Engineer: An arginine near the start of the target chain is gripped from several sides by this nanobody. The target is subunit D of a bacterial V-type ATP synthase.

Target sequence: MILRINPNRMELLKLRKRLALARRGHKLLEDKLEEMMRRFLVLLKDIDKAKIDFTERTRSIVTDLLYCRITSSRRDFEETISKVESHMKLNISTIRIMNVKVPEFEIQELKIDKHYSFFKTSAQLDFVVANAPELIRSLLKLAQLLKTLNILSYEIERTRRRVNALEYILIPSIEETIRYITQKLSEFERGNLVRLMRVKEIVRSH

Starting nanobody: QVQLQESGGGLVQPGGSLRLSCAASGTISGFNILGWYRQAPGKERELVASIDSEGLQAYAESVEGRFTISRDNVKNTLYLQMNSLKPEDTAMYYCRDFDSGSWGQGTQVTVSS

Here is the predicted structure of the unmutated complex.
């Protein structure tokens, strides 16, 4: 690829400055890419931990629900569950990780109302309702981490494309054009020397 | 995400001219490189022109002096003015946003002998 630039010394100086900036930008983007990859790996470990925590809480609550189902009629169980009400207020804001905006979930209010308290034999159901908030928190934590992973993956690929564009397109084009202009200026100066030598020959012969 | 749509292709006689347009939906980064690629039947895509955020233009040797790339940051549009078209320029032409990695669907340019 050849840049469309007039071959003169002013443009050559501008190109050399631009090459230095492009090389510096390339190095900065490479360093940013390496740091994002490191954070990506940490995030994967955090996701694994959150997945395990959510899975264990789900298993515990499902086990307790199974006991409630076994110890009551289907109609009584379904009627009791239908009387549980929940209220949640969720605030979604953004934070920056390496200048990348990712979501942060904040639960401002989480309430679970037990309208079934009239039932004497609901010990396991009381335990399920008491642990439901932490299950919800663990789900939202996992969701937040997964969204962050998707966003960071996109920014990693975007940064890699920028590195590749500098490395394989812009920097080589500037380098090739500098060589071209340098050659053209050298040819022009040699032409001037030939003309000066011919003038000197004419003057001396006369 | 950036979505790209090419237009302006068509059938033209050798020596003719066409102007391709690429409309982008979404925000193009200020440090972005935009480019036009072409793919002839049975050949790989090749980069024919590129332009950076400061307007620095680069061209493949096969199109130097005949093609002019430009961008309108207000309209969010990339252009390729193709002059003195040759049968060898017959190809599907694609625009690309290097930052997002997005490609357009392409516009066919056919130069009939």
């Amino acid at each position: 690829m050849i840049l469309r630039i007039n071959p003169n010394r002013m443009e050559l100086l501008k190109l050399r400055k631009r090459l230095a900036l492009a090389r510096r930008g390339h190095k900065l983007l490479e360093d940013k890419l390496e740091e994002m990859m490191r954070r990506f790996l940490v995030l994967l470990k955090d996701i694994d931990k959150a997945k395990i925590d959510f899975t264990e809480r789900t298993r515990s609550i499902v086990t307790d629900l199974l006991y409630c189902r076994i110890t009551s009629s289907r109609r009584d169980f379904e009627e009791t569950i239908s009387k549980v009400e929940s209220h949640m207020k969720l605030n979604i804001s953004t934070i920056r990780i390496m200048n990348v905006k990712v979501p942060e979930f904040e639960i401002q209010e989480l309430k679970i109302d037990k309208h079934y308290s009239f039932f004497k034999t609901s010990a396991q159901l009381d335990f399920v309702v008491a642990n439901a908030p932490e299950l919800i928190r663990s789900l939202l934590k996992l969701a937040q981490l997964l969204k962050t992973l998707n966003i960071l993956s996109y920014e990693i690929e975007r940064t890699r494309r920028r590195v590749n564009a500098l490395e394989y397109i812009l920097i080589p084009s500037i380098e090739e054009t500098i060589r071209y202009i340098t050659q053209k200026l050298s040819e022009f100066e040699r032409g001037n020397l030939v003309r000066l030598m011919r003038v000197k020959e004419i003057v001396r012969s006369h | 995400q950036v979505q790209l749509q090419e237009s302006g292709g068509g059938l033209v006689q050798p020596g003719g001219s066409l102007r391709l347009s690429c409309a982008a939906s979404g925000t193009i980064s200020g440090f972005n490189i935009l480019g036009w690629y072409r793919q002839a039947p049975g050949k790989e895509r090749e980069l024919v022109a590129s332009i950076d955020s400061e307007g620095l233009q680069a061209y493949a040797e096969s199109v130097e002096g005949r093609f002019t790339i430009s961008r309108d940051n207000v309209k969010n549009t990339l252009y390729l003015q193709m002059n003195s078209l040759k049968p060898e320029d017959t190809a599907m032409y694609y625009c690309r946003d290097f930052d997002s990695g997005s490609w357009g669907q392409g516009t066919q340019v056919t130069v009939s002998s």

How do they meet?

Analyst: That arginine, R4, lies in the target's N-terminal loop, held by the binder's CDR2 and framework. Nearby target helices present R18, R158, R161 and R162 alongside hydrophobic A165, L166, I169 and L170. Numbering is sequential along each chain, rather than by an antibody scheme. Every structure and binding effect here is a computer prediction, not a measurement.

Engineer: Binder I33, in CDR1, rests against target A165. What verdict would you give I33L for binding the target?

Analyst: Favourable; predicted binding goes up, making this the running best. L33 leans on target I169 instead, and binder A58 gains contact with target L3. Leucine branches farther from the backbone, which may suit this hydrophobic surface.

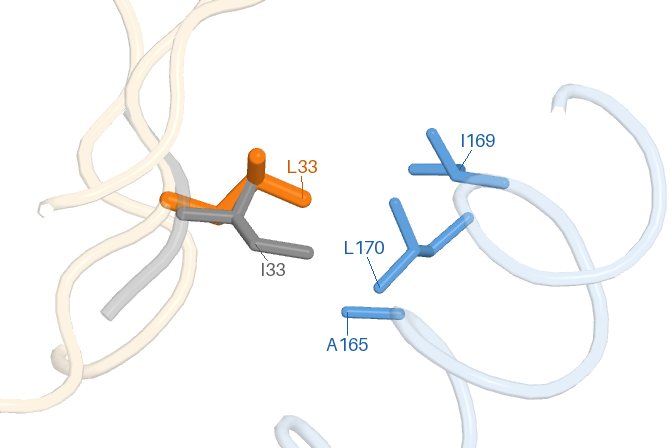
I33L beside target A165, I169 and L170, with the old side chain gray, the new one orange and target residues blue. Dashes in these pictures mark polar contacts in a single prediction; the text goes by what most predictions agree on, which may be fewer bonds.

Engineer: D99, in CDR3, forms salt bridges with target R158 and R162, and its backbone hydrogen-bonds to R161. What's D99W likely to do to binding?

Analyst: It is predicted to diminish it sharply, so the running best stands. No reliable bound arrangement emerges. Presumably a bulky, neutral ring is a poor replacement for a carboxylate between arginines.

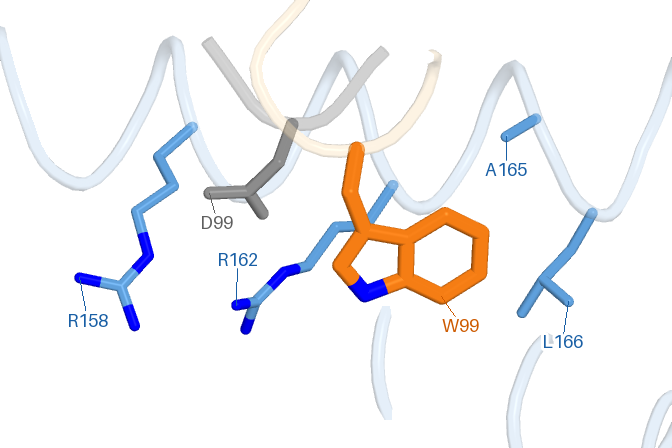
D99W with target R158, R162, A165 and L166.

Engineer: A58, in CDR2, nestles against target M1 and L3. Can you tell me whether A58F improves affinity?

Analyst: No, predicted affinity drops, and A58 stays. The ring adds contacts with target L170, S173 and I174, but binder Q57 and Y59 lose hydrogen bonds to R4. The extra bulk may push CDR2 away from the target's loop.

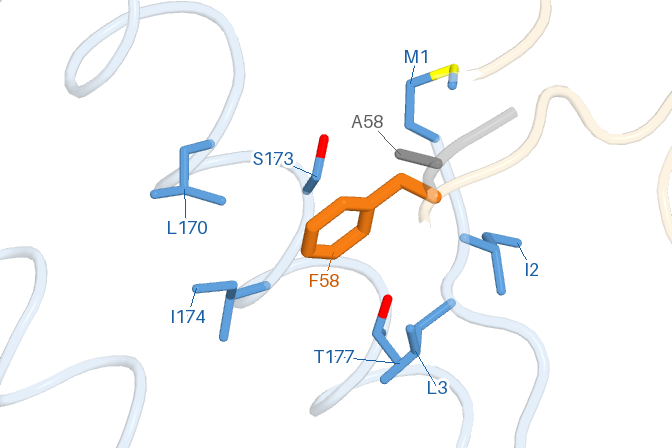
A58F with target M1, I2, L3, L170, S173, I174 and T177.

Engineer: S50, in CDR2, grazes target M1 and I169, while the backbone of S100, in CDR3, hydrogen-bonds to R161. What's your verdict on S50Q with S100Q?

Analyst: Unfavourable; computed binding goes down, and neither is kept. Q50 contacts target M1 and hydrogen-bonds to S173, but Q100 only skims Y154 and R161, losing the backbone bond. Binder L47 also loses target I169, and Y59 its bond to R4. Those losses may outweigh the gain, though either substitution could be responsible.

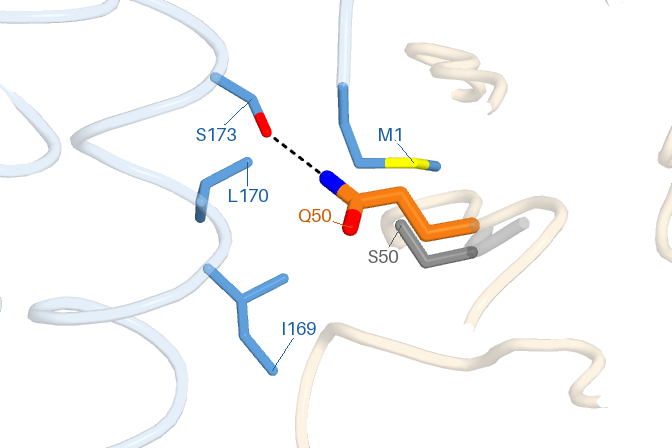
S50Q with target M1, I169, L170 and S173.

Engineer: L33 touches target I169. Y59, in CDR2, pairs backbones with target I2, and both lies against and hydrogen-bonds to R4. What are L33T and Y59F likely to do together?

Analyst: They are expected to weaken binding greatly, so both are dropped. The prediction settles on no clear complex. Threonine offers less hydrophobic surface and phenylalanine lacks tyrosine's hydroxyl; either could matter.

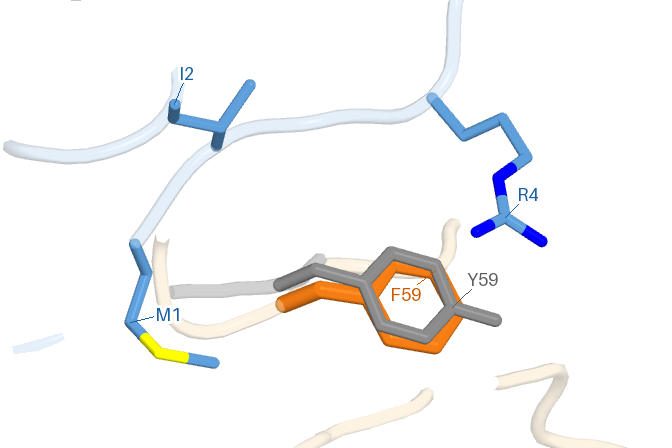
Y59F with target M1, I2 and R4.

Engineer: F31, in CDR1, lies against target R162, and Q57, in CDR2, pairs backbones with R4. Does F31I with Q57K improve affinity?

Analyst: No, predicted affinity falls steeply, leaving the running best unchanged. There is no trustworthy placement to inspect. Losing a flat ring against one arginine could hurt, as could adding positive charge near another.

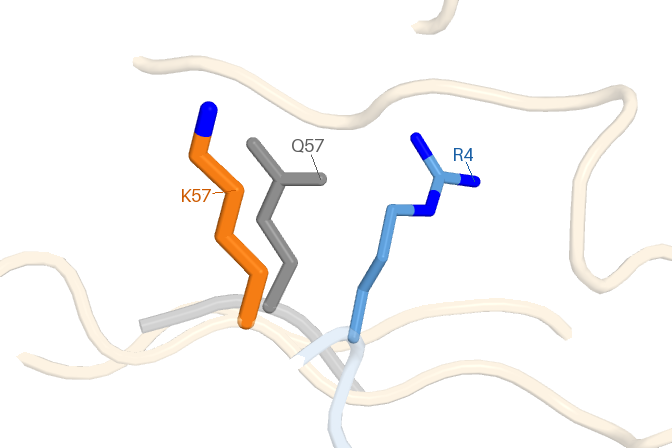
Q57K with target R4.

Engineer: G30, in CDR1, has no consistent target contact, and S50 just brushes target M1 and I169. How would you judge G30D with S50F?

Analyst: Favourable; modelled binding goes up, and both enter the running best. F50 sits against target M1, I169, L170 and S173, although binder L56 loses target L3. D30 still makes no lasting contact. The ring plausibly fills a mostly hydrophobic space that serine leaves open, but this design cannot separate the substitutions.

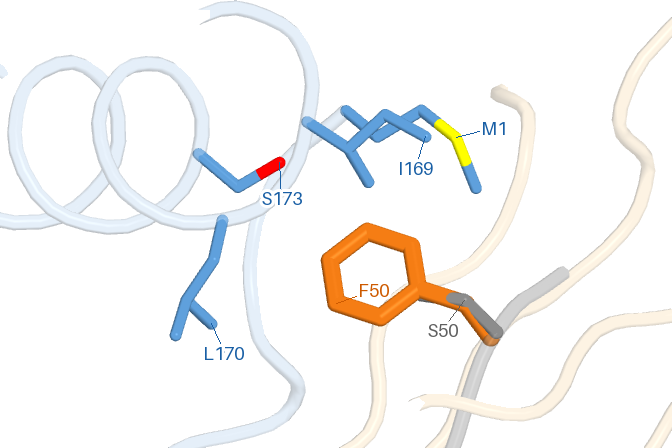
S50F with target M1, I169, L170 and S173.

Engineer: L34, in CDR1, makes no regular target contact, and F98, in CDR3, touches target I169. What's the likely effect of L34M with F98W?

Analyst: They are predicted to enhance binding, so this becomes the running best. W98 spans target A165 and I169, and binder D52 gains contact with L170. The broader ring may cover the helix better. M34 stays off the target, though an indirect contribution is possible.

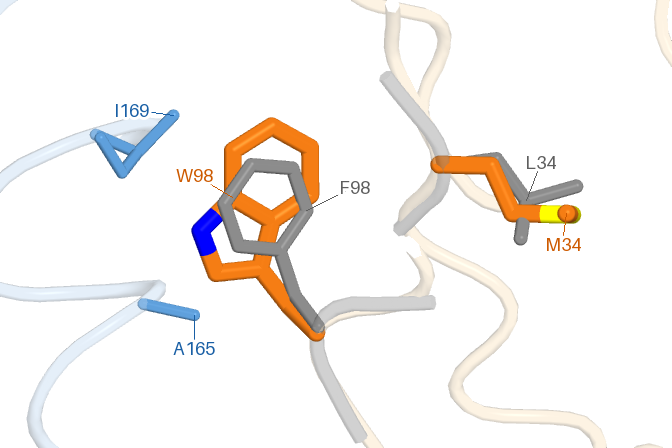
F98W and L34M with target A165 and I169.

Engineer: F50 occupies the patch around target M1 and I169, and D99 bridges R158 and R162. Would F50L with D99W raise affinity?

Analyst: No, predicted affinity drops drastically, and neither carries forward. No convincing complex forms. D99W alone already has that effect, so this says little about leucine at 50.

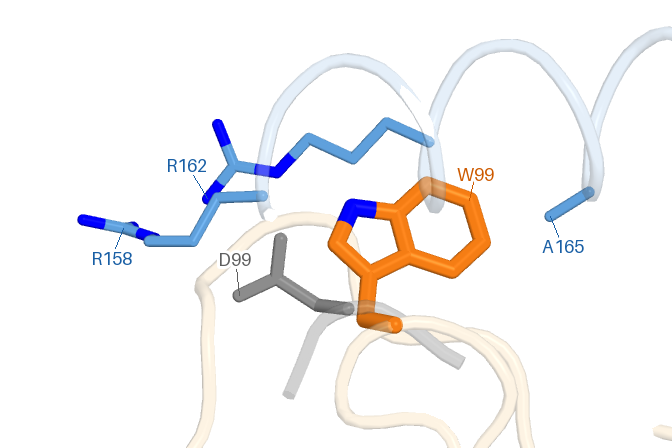
D99W with target R158, R162 and A165.

Engineer: F31 now contacts target R162, A165 and L166, and D99 has its salt bridges. What verdict does F31Y with D99S get?

Analyst: Unfavourable; predicted binding goes down, and the running best holds. Y31 only grazes target R162, while S99 touches it without a salt bridge. Binder L33 and F50 gain contacts, but Y59 loses its backbone bond to target I2, and W98 loses I169. Both the missing charge and the displaced ring may contribute.

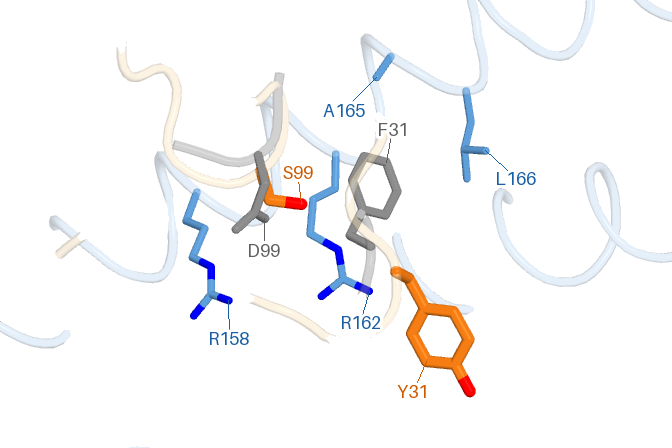
D99S and F31Y with target R158, R162, A165 and L166.

Engineer: F50 meets target M1, I169, L170 and S173, and W98 covers A165 and I169. What's likely if F50S and W98F restore the starting residues?

Analyst: They are predicted to diminish binding greatly, so both reversions are discarded. S50 hardly reaches target M1, F98 retains only I169, and binder E61 sits near the like-charged target E176. D30 and M34 remain, which suggests the earlier gains depend on one or both of the larger rings.

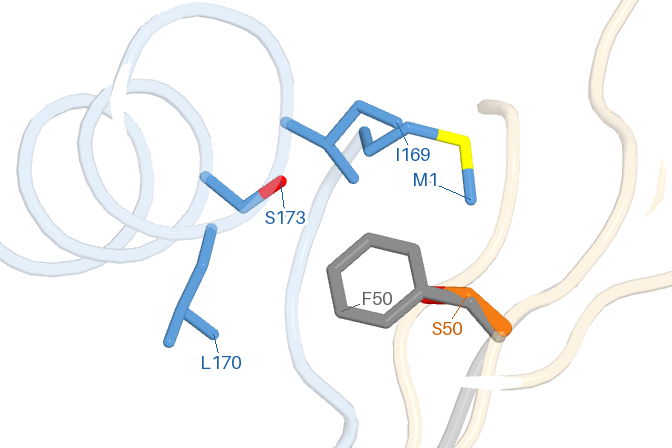
F50S with target M1, I169, L170 and S173.

Engineer: D99 pairs its charge with target R158 and R162 and its backbone with R161. Does D99T alone improve affinity?

Analyst: No, computed affinity drops, and D99 stays. T99 still touches both R158 and R162 and keeps the backbone bond, but the salt bridges disappear. Binder F31, D52 and Y59 also lose contacts. Touching these arginines seems insufficient without a negative charge.

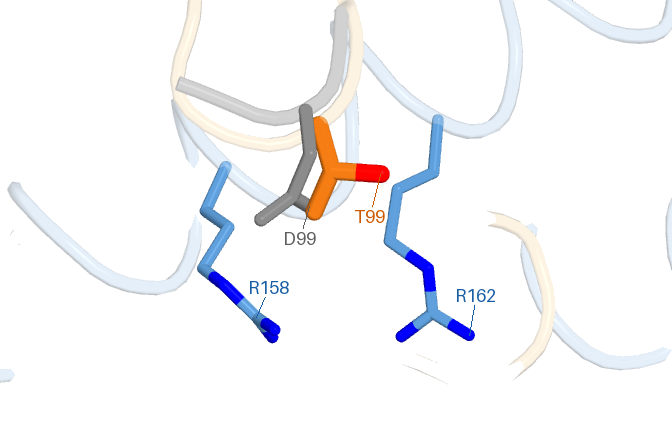
D99T with target R158 and R162.

Engineer: F31 lies against target R162, A165 and L166, and F50 against the M1 patch. Your verdict on F31S with F50S?

Analyst: Unfavourable; modelled binding goes down, and both phenylalanines stay. S31 has no stable contact, and S50 merely skims target M1. Binder E54 gains a salt bridge to target R18, among other shifts, but that apparently cannot replace the buried hydrophobic surface.

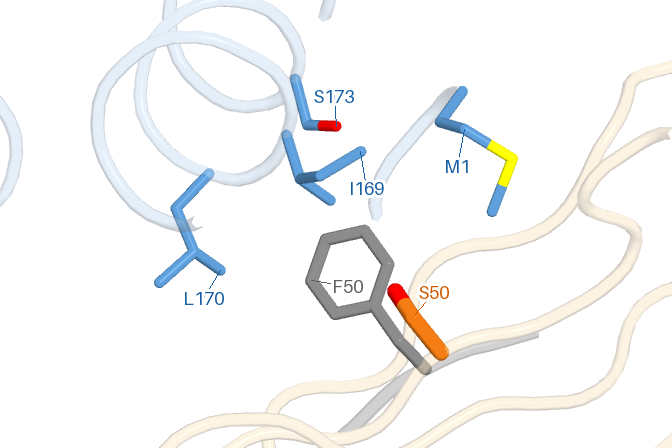
F50S with target M1, I169, L170 and S173.

Engineer: F50 touches target M1, I169, L170 and S173, while G101, in CDR3, only brushes R161. What's F50Y with G101D likely to do?

Analyst: Next to nothing is predicted, so the running best remains. Y50 keeps those contacts and adds a hydrogen bond to target S173. D101 rests against R161 without a salt bridge, and binder S100 loses its bond there. Tyrosine appears to fit, though gains and losses may cancel.

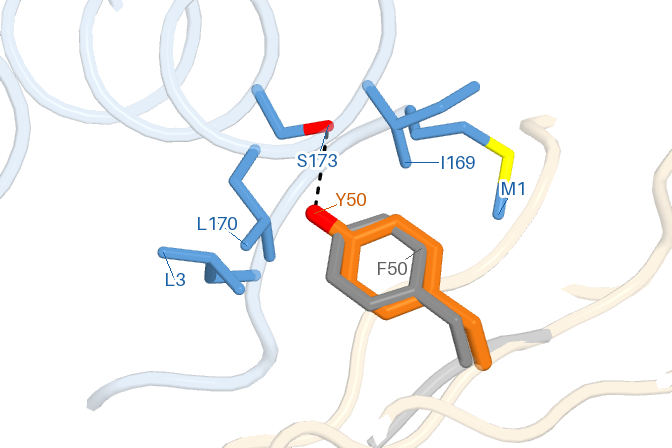
F50Y with target M1, L3, I169, L170 and S173.

Engineer: E54, in CDR2, makes only glancing contact with target R18 in the running best. Can you say whether E54D improves affinity?

Analyst: No, predicted affinity is about steady, and E54 stays. D54 does form a salt bridge with R18. Binder D52 already pairs with that arginine, so another partner may add little.

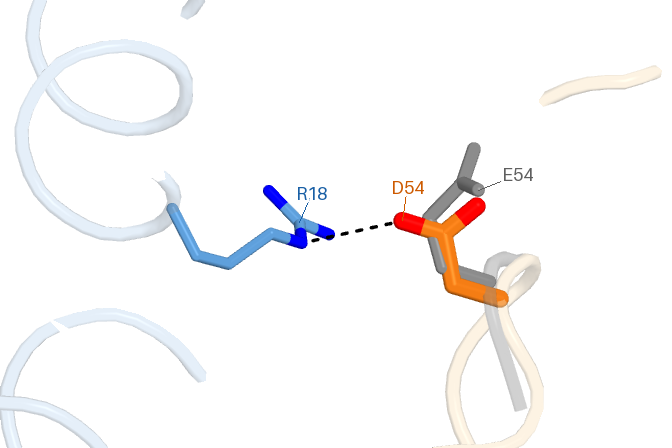
E54D with target R18.

Engineer: D99 bridges target R158 and R162, and both it and S100 bond to R161 through their backbones. What verdict would you give D99N with S100D?

Analyst: Unfavourable; predicted binding goes down, and neither is kept. N99 hydrogen-bonds to target R162 but cannot form salt bridges, and D100 scarcely meets R161. Both backbone bonds are gone. Moving the charge along one position apparently fails to replace it, though S100D may carry its own cost.

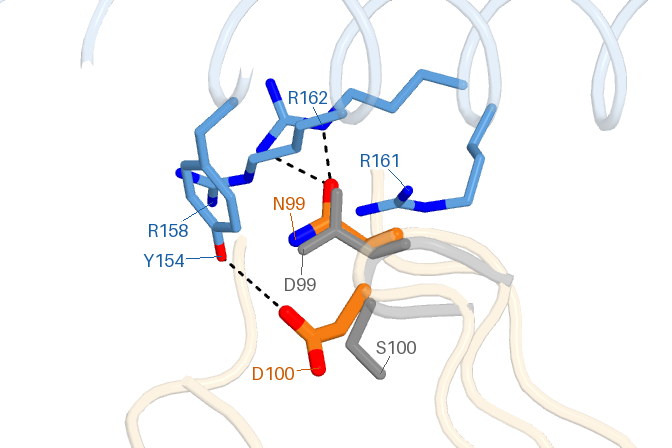
D99N and S100D with target Y154, R158, R161 and R162.

Engineer: Which design comes out best overall?

Analyst: The one carrying G30D, I33L, L34M, S50F and F98W. It is predicted to bind far better than the start, with moderate confidence in its interface.

Final sequence: QVQLQESGGGLVQPGGSLRLSCAASGTISDFNLMGWYRQAPGKERELVAFIDSEGLQAYAESVEGRFTISRDNVKNTLYLQMNSLKPEDTAMYYCRDWDSGSWGQGTQVTVSS

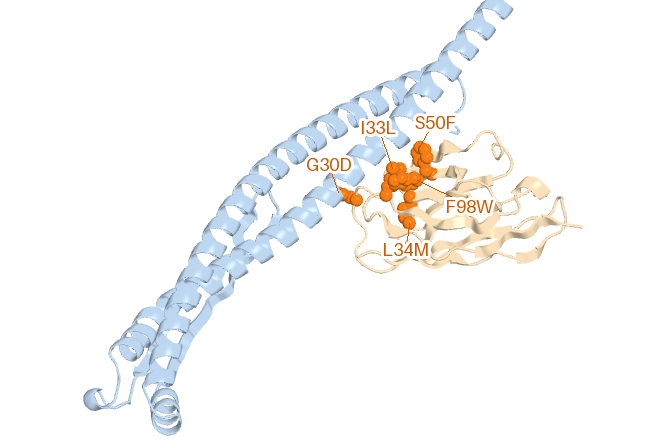
The whole final complex, with the target pale blue, the binder pale orange and side chains that differ from the start as orange spheres.

Engineer: So what does this target want from a binder?

Analyst: The predictions favour aromatic cover for its hydrophobic surface: binder F50, or perhaps tyrosine, against target M1, I169 and L170; W98 over A165 and I169; and F31 against R162, A165 and L166. Leucine is preferred to isoleucine at 33. The evidence for those rings comes from paired substitutions, so individual shares are uncertain.

They also favour acids placed at the target's arginines: above all binder D99 between R158 and R162, with D52 at R18 and E64 at R4. Binder Q57 and Y59 pair backbones with the target's N-terminal loop, F67 and T68 help hold R4, and the backbones of D99 and S100 hold R161.

They argue against neutral replacements at 99, bulk at 58, and shrinking the rings at 31, 50 and 98. Added contacts bring no predicted gain in the designs where existing hydrogen bonds are lost.